The target is the FUZ/MON1/HPS1 first Longin domain-containing protein from Hexamita inflata.

Target sequence: MIHRLVYYLDTQKSPICDLSFTKDIVSDVGALMNTFKALQKFSAQTAHQNLVKTQFIKNQQTYSAVIFFKENQTALFVVSEATDAFEQKLQKVSEKMFNLKQNERIREEVVEVLKNELE

Starting nanobody, numbered sequentially along the chain: QVQLQESGGGLVQPGGSLRLSCAASGRDFGSDVESWFRQAPGKEREFVATAVISEDFGFYADSVQGRFTVSRDNAKNTVYLQMNSLKPEDTAVYYCAIIDSYDVMSIYYYWGQGTQVTVSS

All structures and binding outcomes here are computed estimates, and none has been measured.

The first mutant changes the binder's V to T at position 52, S to Y at 54, Y to F at 102 and Y to W at 109. V52 touches target A31, S54 hydrogen-bonds to target D28, Y102 meets target K13, and Y109 lies against target F42 and hydrogen-bonds to Q45. Computed binding goes down, so the starting design remains the incumbent, our best so far. No reliable pose emerges, and no single mutation can be blamed.

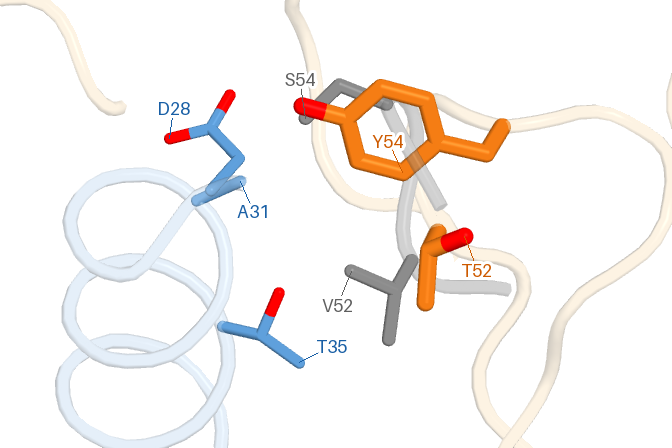
S to Y at 54 and V to T at 52, placed on the incumbent's pose near target D28, A31 and T35, with old side chains gray, new ones orange and target residues blue. Dashes in these pictures mark polar contacts in a single prediction; a bond that most other predictions lack is treated as absent in the text.

Now take Y to G at position 109 alone, removing the CDR3 side chain that meets target F42 and Q45. The calculation favors it, and it becomes the incumbent. Glycine makes no lasting contact, but binder R45 reaches target F42 and the backbone of binder M105 hydrogen-bonds to target K41. Less bulk or more flexibility may let the loop settle better.

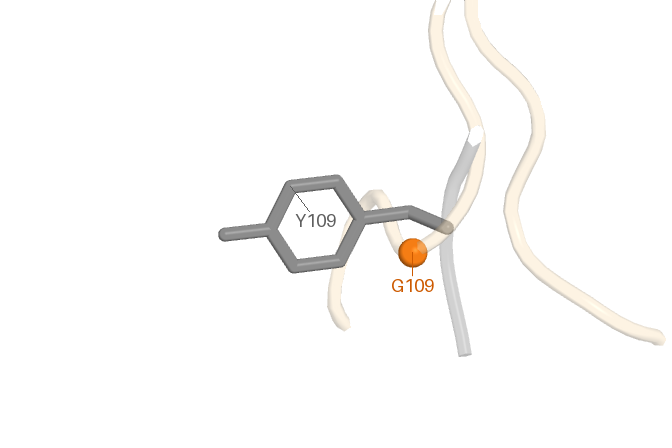
Y to G at 109, with the earlier binder overlaid on the mutant's pose and no target residue near enough to draw.

Next come V to T at position 52, D to G at 56, G to K at 58 and S to N at 106. Binder V52 and G58 only graze the target, D56 forms a salt bridge with target K58, and S106 hydrogen-bonds to target N34. Computed binding falls sharply, and the pose is uncertain. Removing an acid and adding a lysine near target K58 may turn attraction into repulsion, though neither change is tested alone.

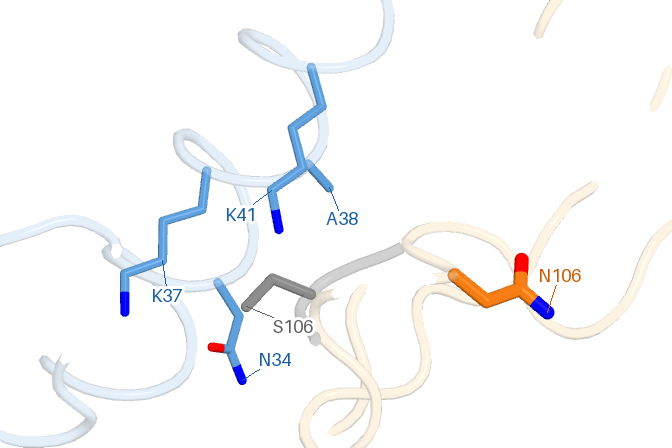
S to N at 106, placed on the incumbent's pose beside target N34, K37, A38 and K41.

Consider S to G at position 31, V to I at 33, F to L at 57 and I to V at 107. Binder S31 and I107 are marginal contacts, V33 touches target A31 and T35, and F57 rests on target F56 and K58. Computed binding is essentially unchanged, and the incumbent stays. I33 adds target N34, while L57 keeps only target F56 and binder D56 loses its salt bridge. Gains and losses may cancel.

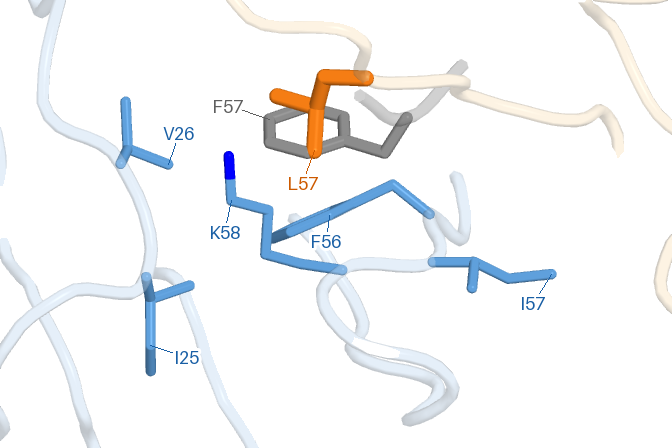
F to L at 57, with target I25, V26, F56, I57 and K58.

Another mutant combines V to W at position 52, F to D at 57, F to Y at 59 and I to L at 99. Binder V52 brushes target A31 and T35, F57 covers target F56 and K58, and I99 meets target N34 and A38. Binder F59 sits among target L32, F36, T54 and F56, a largely hydrophobic patch. The calculation strongly disfavors the set and finds no dependable pose. Bringing a carboxylate and a hydroxyl to that patch is one plausible cost.

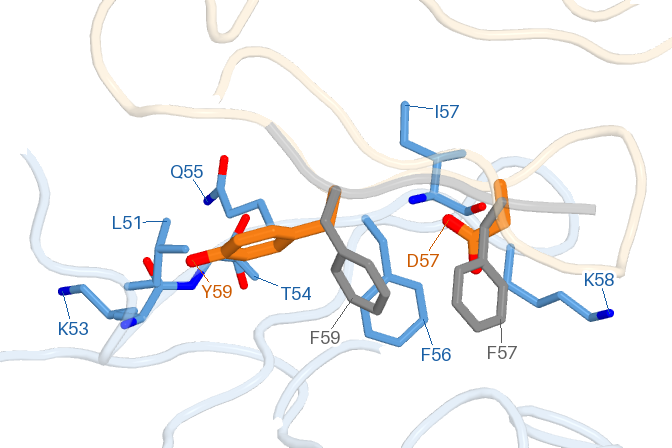
F to Y at 59 and F to D at 57, placed on the incumbent's pose near target T54, Q55, F56 and K58.

We turn to V to Y at position 33, F to M at 57, S to N at 106 and Y to M at 108. The old residues touch, respectively, target A31 and T35, F56 and K58, N34 and K37, and A38 and L39. Computed binding declines. In a shifted pose, Y33 hydrogen-bonds to the backbone of target N34 and M57 meets target L32 and F56, but N106 and M108 disengage. The new contacts apparently fail to repay the losses.

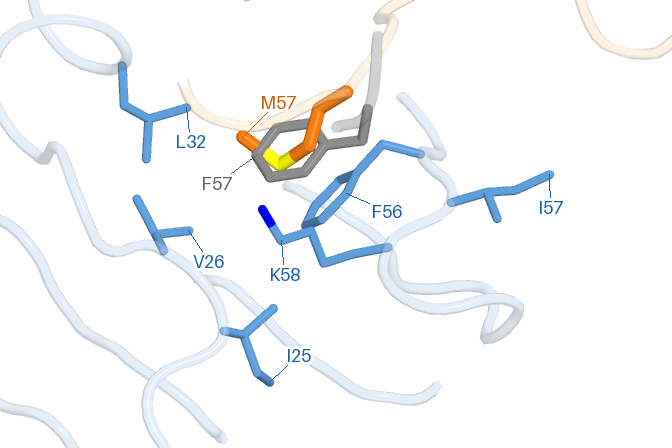
F to M at 57, with target residues including L32, F56 and K58.

The next mutations are S to V at position 54, E to H at 55, D to Y at 56 and Y to W at 108. Binder S54 and E55 hydrogen-bond to the target loop at S27 and D28, both acids pair with target K58, and Y108 touches target A38 and L39. This mutant is heavily disfavored by the calculation. It has no trustworthy pose, perhaps because CDR2 gives up so much polar anchoring at once.

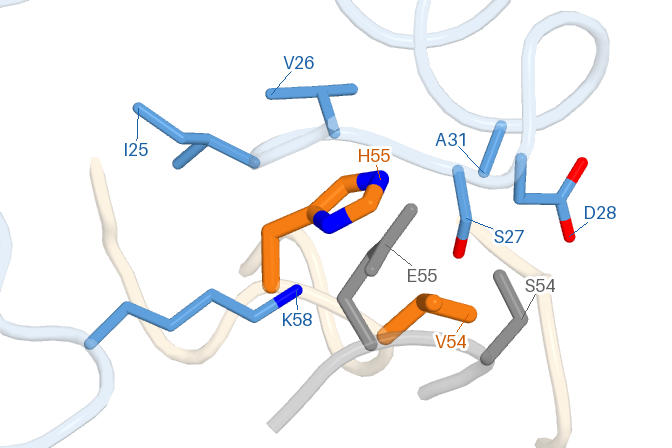
E to H at 55 and S to V at 54, near target V26, S27, D28 and K58.

Now combine V to L at position 33, E to M at 34, F to L at 59 and I to L at 107. Binder V33 touches target A31 and T35, E34 has no stable partner, F59 occupies the hydrophobic patch, and I107 skims target A38 and K41. Computed binding goes up, and all four mutations pass into the new incumbent. L59 keeps phenylalanine's partners, L107 meets target K41 and F42, L33 retains target T35, and M34 stays unengaged. The pose shifts, and binder Y60 gains a backbone-to-backbone hydrogen bond with target Q55. Better seating against that strand may help, but the credit cannot be divided.

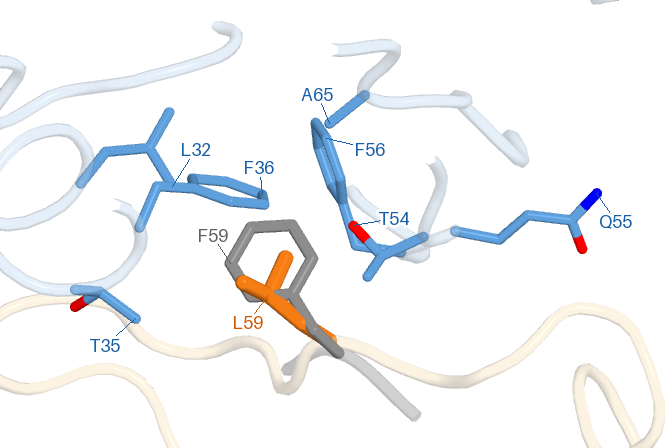
F to L at 59, with target residues including L32, F36, T54 and F56.

E to G at position 55 removes a side chain that hydrogen-bonds to target S27 and to the backbone of S27 and D28. Computed binding drops steeply. Glycine holds nothing, and neighboring binder S54 loses its packing against target D28. The glutamate probably fastens this end of CDR2 to the target loop.

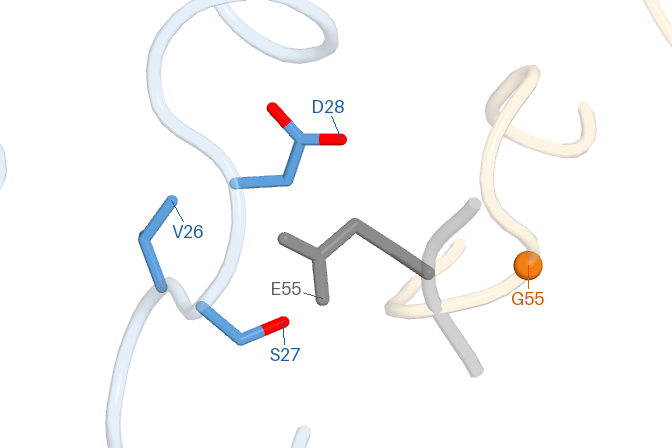
E to G at 55, beside target V26, S27 and D28.

With L to S at position 59, we replace the leucine lying against target L32, F36, T54 and F56. The calculation strongly disfavors it, and no clear pose remains. Serine is presumably too small and polar to cover that surface.

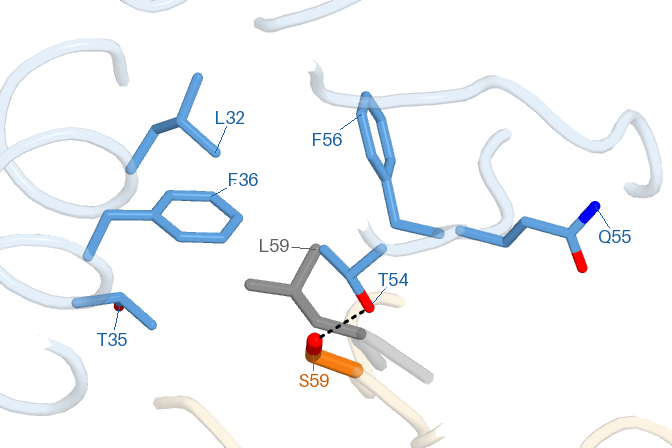
L to S at 59, with target residues including L32, F36, T54 and F56.

One mutant pairs E to Y at position 55 with L to P at 59, altering the contacts with both the target's S27 loop and its hydrophobic patch. Computed binding goes far down, leaving the pose unresolved. Tyrosine lacks the carboxylate, and proline may distort the binder's strand. Either could suffice.

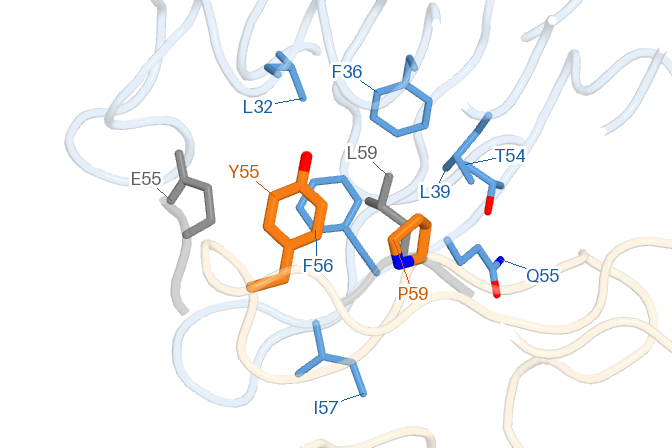
L to P at 59 and E to Y at 55, with target residues including L32, F36, T54 and F56.

L to K at position 59 again replaces the leucine on the hydrophobic patch. The result is strongly disfavored by the calculation, with no credible pose. Lysine has a long carbon chain, but burying its charged tip is likely costly.

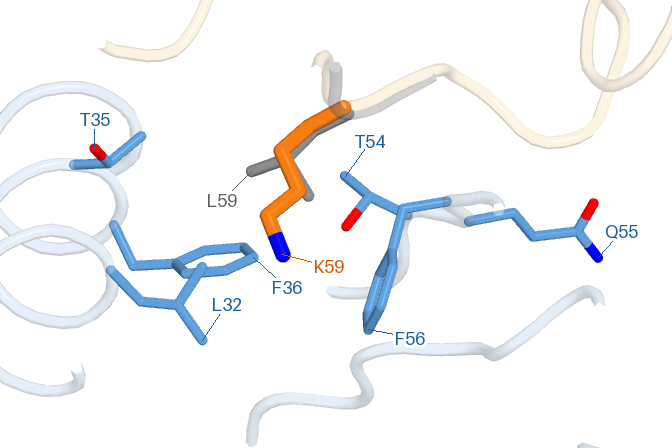
L to K at 59, placed on the incumbent's pose near target L32, F36, T54 and F56.

Take L to W at position 59, A to F at 97, I to M at 99 and M to Y at 105. Binder L59 covers the patch, A97 and I99 press on target F42, I99 also meets target A38, and M105 touches target T11. Computed binding plunges, and the binder finds no settled position. Large rings may crowd sites that already fit smaller side chains.

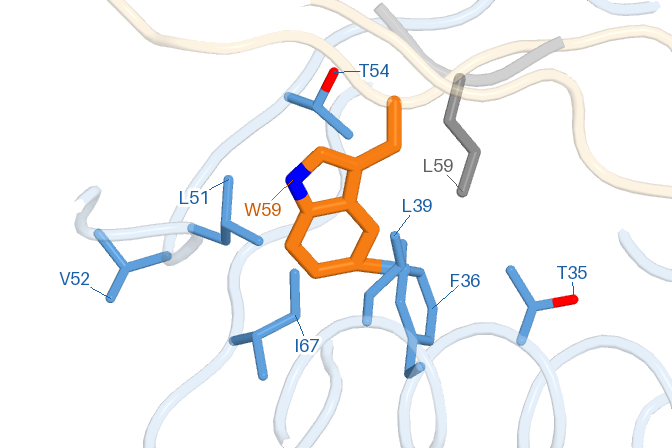
L to W at 59, with target residues including T35, F36, L39 and T54.

In CDR3 we change L to N at position 107 and Y to G at 108. Binder L107 touches target K41 and F42, while Y108 now has no persistent contact. The pair is favored by the calculation and is carried forward as the incumbent. N107 only grazes target T46, and G108 target F42. Elsewhere, binder V52 gains target L32, F57 regains target K58, and D62 hydrogen-bonds to target Q55. Trimming the loop's side chains may let the rest of the binder fit better.

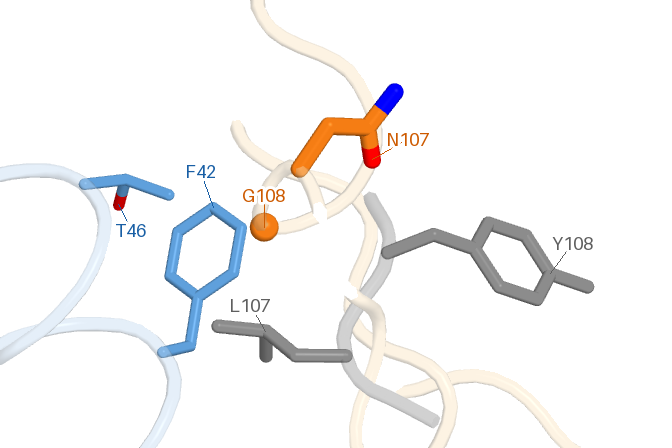
L to N at 107 and Y to G at 108 near target F42 and T46, with the earlier binder overlaid on the mutant's pose.

Next are V to T at position 52, E to G at 55, V to L at 104 and G to A at 109. Binder V52 touches target L32 and T35, E55 grips the target's S27 loop, and V104 and G109 brush target K41 and F42, respectively. Computed binding goes down substantially. L104 meets target A38 and A109 meets target F42, but T52 and G55 let go, and binder D56 loses its salt bridge. The added packing seems a poor trade for a loosened CDR2.

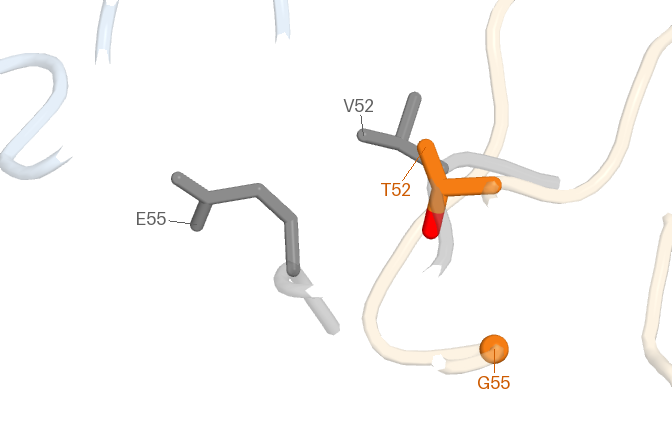
E to G at 55 and V to T at 52, with the earlier binder overlaid on the mutant's pose and no target residue within drawing range.

Now V to T at position 52 and E to G at 55 appear by themselves, replacing the same contacts with target L32, T35 and the S27 loop. The calculation disfavors the pair, though less severely. T52 just reaches target T35, G55 is unengaged, and binder D56 and F57 both lose target K58. The comparison suggests that the mutations at 104 and 109 together add to the previous mutant's cost, despite their new contacts.

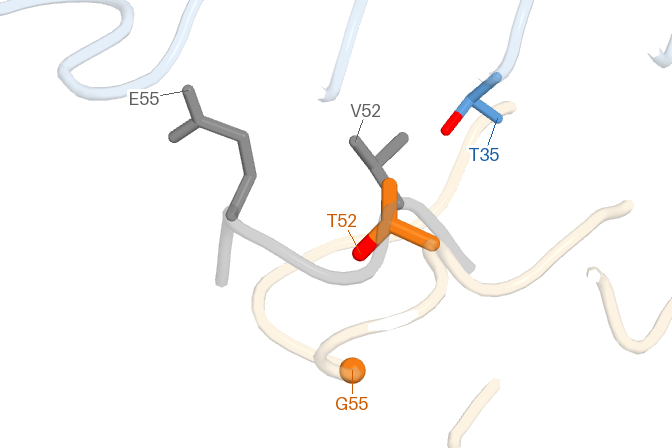
E to G at 55 and V to T at 52 with target T35, the earlier binder overlaid on the mutant's pose.

L to K at position 59 returns on the current incumbent, whose leucine touches target L32, T54 and F56. Once more computed binding falls sharply and no reliable pose appears. The patch seems to reject this charge with either version of CDR3.

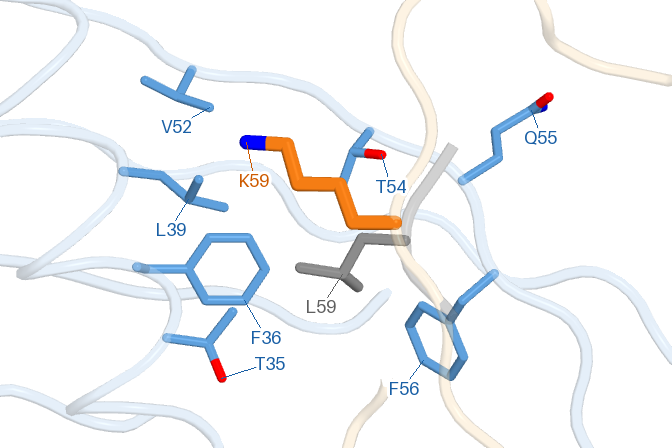
L to K at 59, with target residues including F36, L39, T54 and F56.

Consider E to D at position 55 with N to F at 107. Binder E55 hydrogen-bonds to target S27 and the backbone of S27 and D28, while N107 skims target T46. The calculation disfavors this mutant by a wide margin. D55 keeps S27 and pairs with target K58 but misses the D28 backbone, binder D56 loses its salt bridge, and F107 rests on target K41. Aspartate may be too short, although the phenylalanine could share the blame.

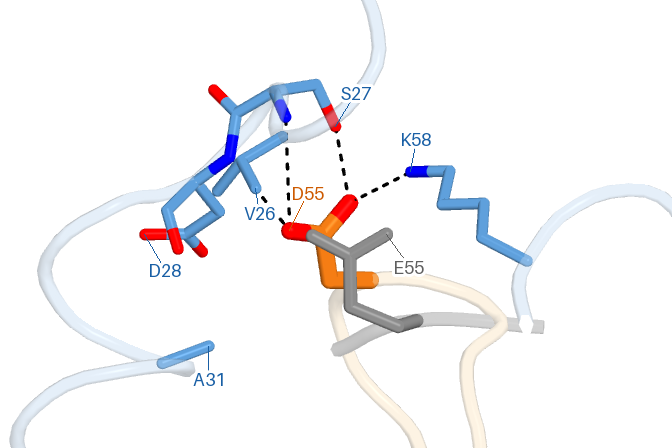
E to D at 55, with target V26, S27, D28, A31 and K58.

The best design overall carries V to L at position 33, E to M at 34, F to L at 59, I to N at 107, and Y to G at both 108 and 109. Its computed binding is far above that of the start, and its interface is confidently predicted.

Final sequence: QVQLQESGGGLVQPGGSLRLSCAASGRDFGSDLMSWFRQAPGKEREFVATAVISEDFGLYADSVQGRFTVSRDNAKNTVYLQMNSLKPEDTAVYYCAIIDSYDVMSNGGYWGQGTQVTVSS

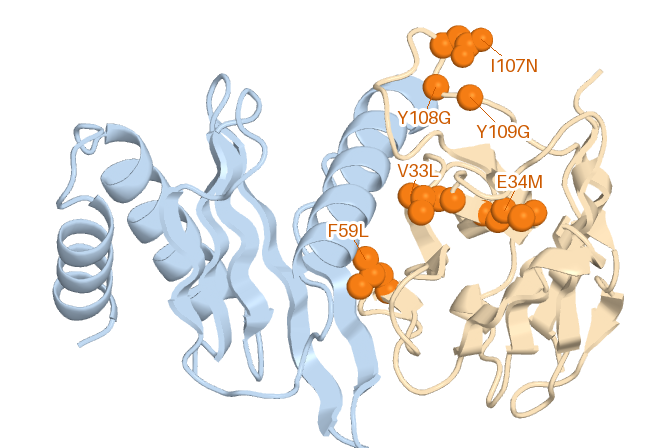
The final complex, with the target pale blue, the binder pale orange and side chains that differ from the start as orange spheres.

For this target, the predictions favor a hydrophobic residue at binder position 59, against target L32, T54 and F56. Leucine or phenylalanine serves, whereas serine and lysine are strongly disfavored. They also favor glutamate at binder 55, hydrogen-bonded to the target loop at S27 and D28. Every mutant replacing it has lower computed binding, though only glycine is tested alone.

The other contacts are less directly tested. Binder F37, F47, A97, I99 and W111 form a nonpolar surface over the target helix bearing L39 and F42, and binder L33 and V52 meet target T35. Along the target strand, binder D56 and F57 engage K58, binder D62 pairs with K53, and the backbone of binder Y60 bonds to Q55. In CDR3, the predictions favor glycine at binder 109, and asparagine at 107 together with glycine at 108. They argue against stripping CDR2 of its acids, putting polar groups on the hydrophobic patch, or enlarging CDR3 side chains merely to gain contacts.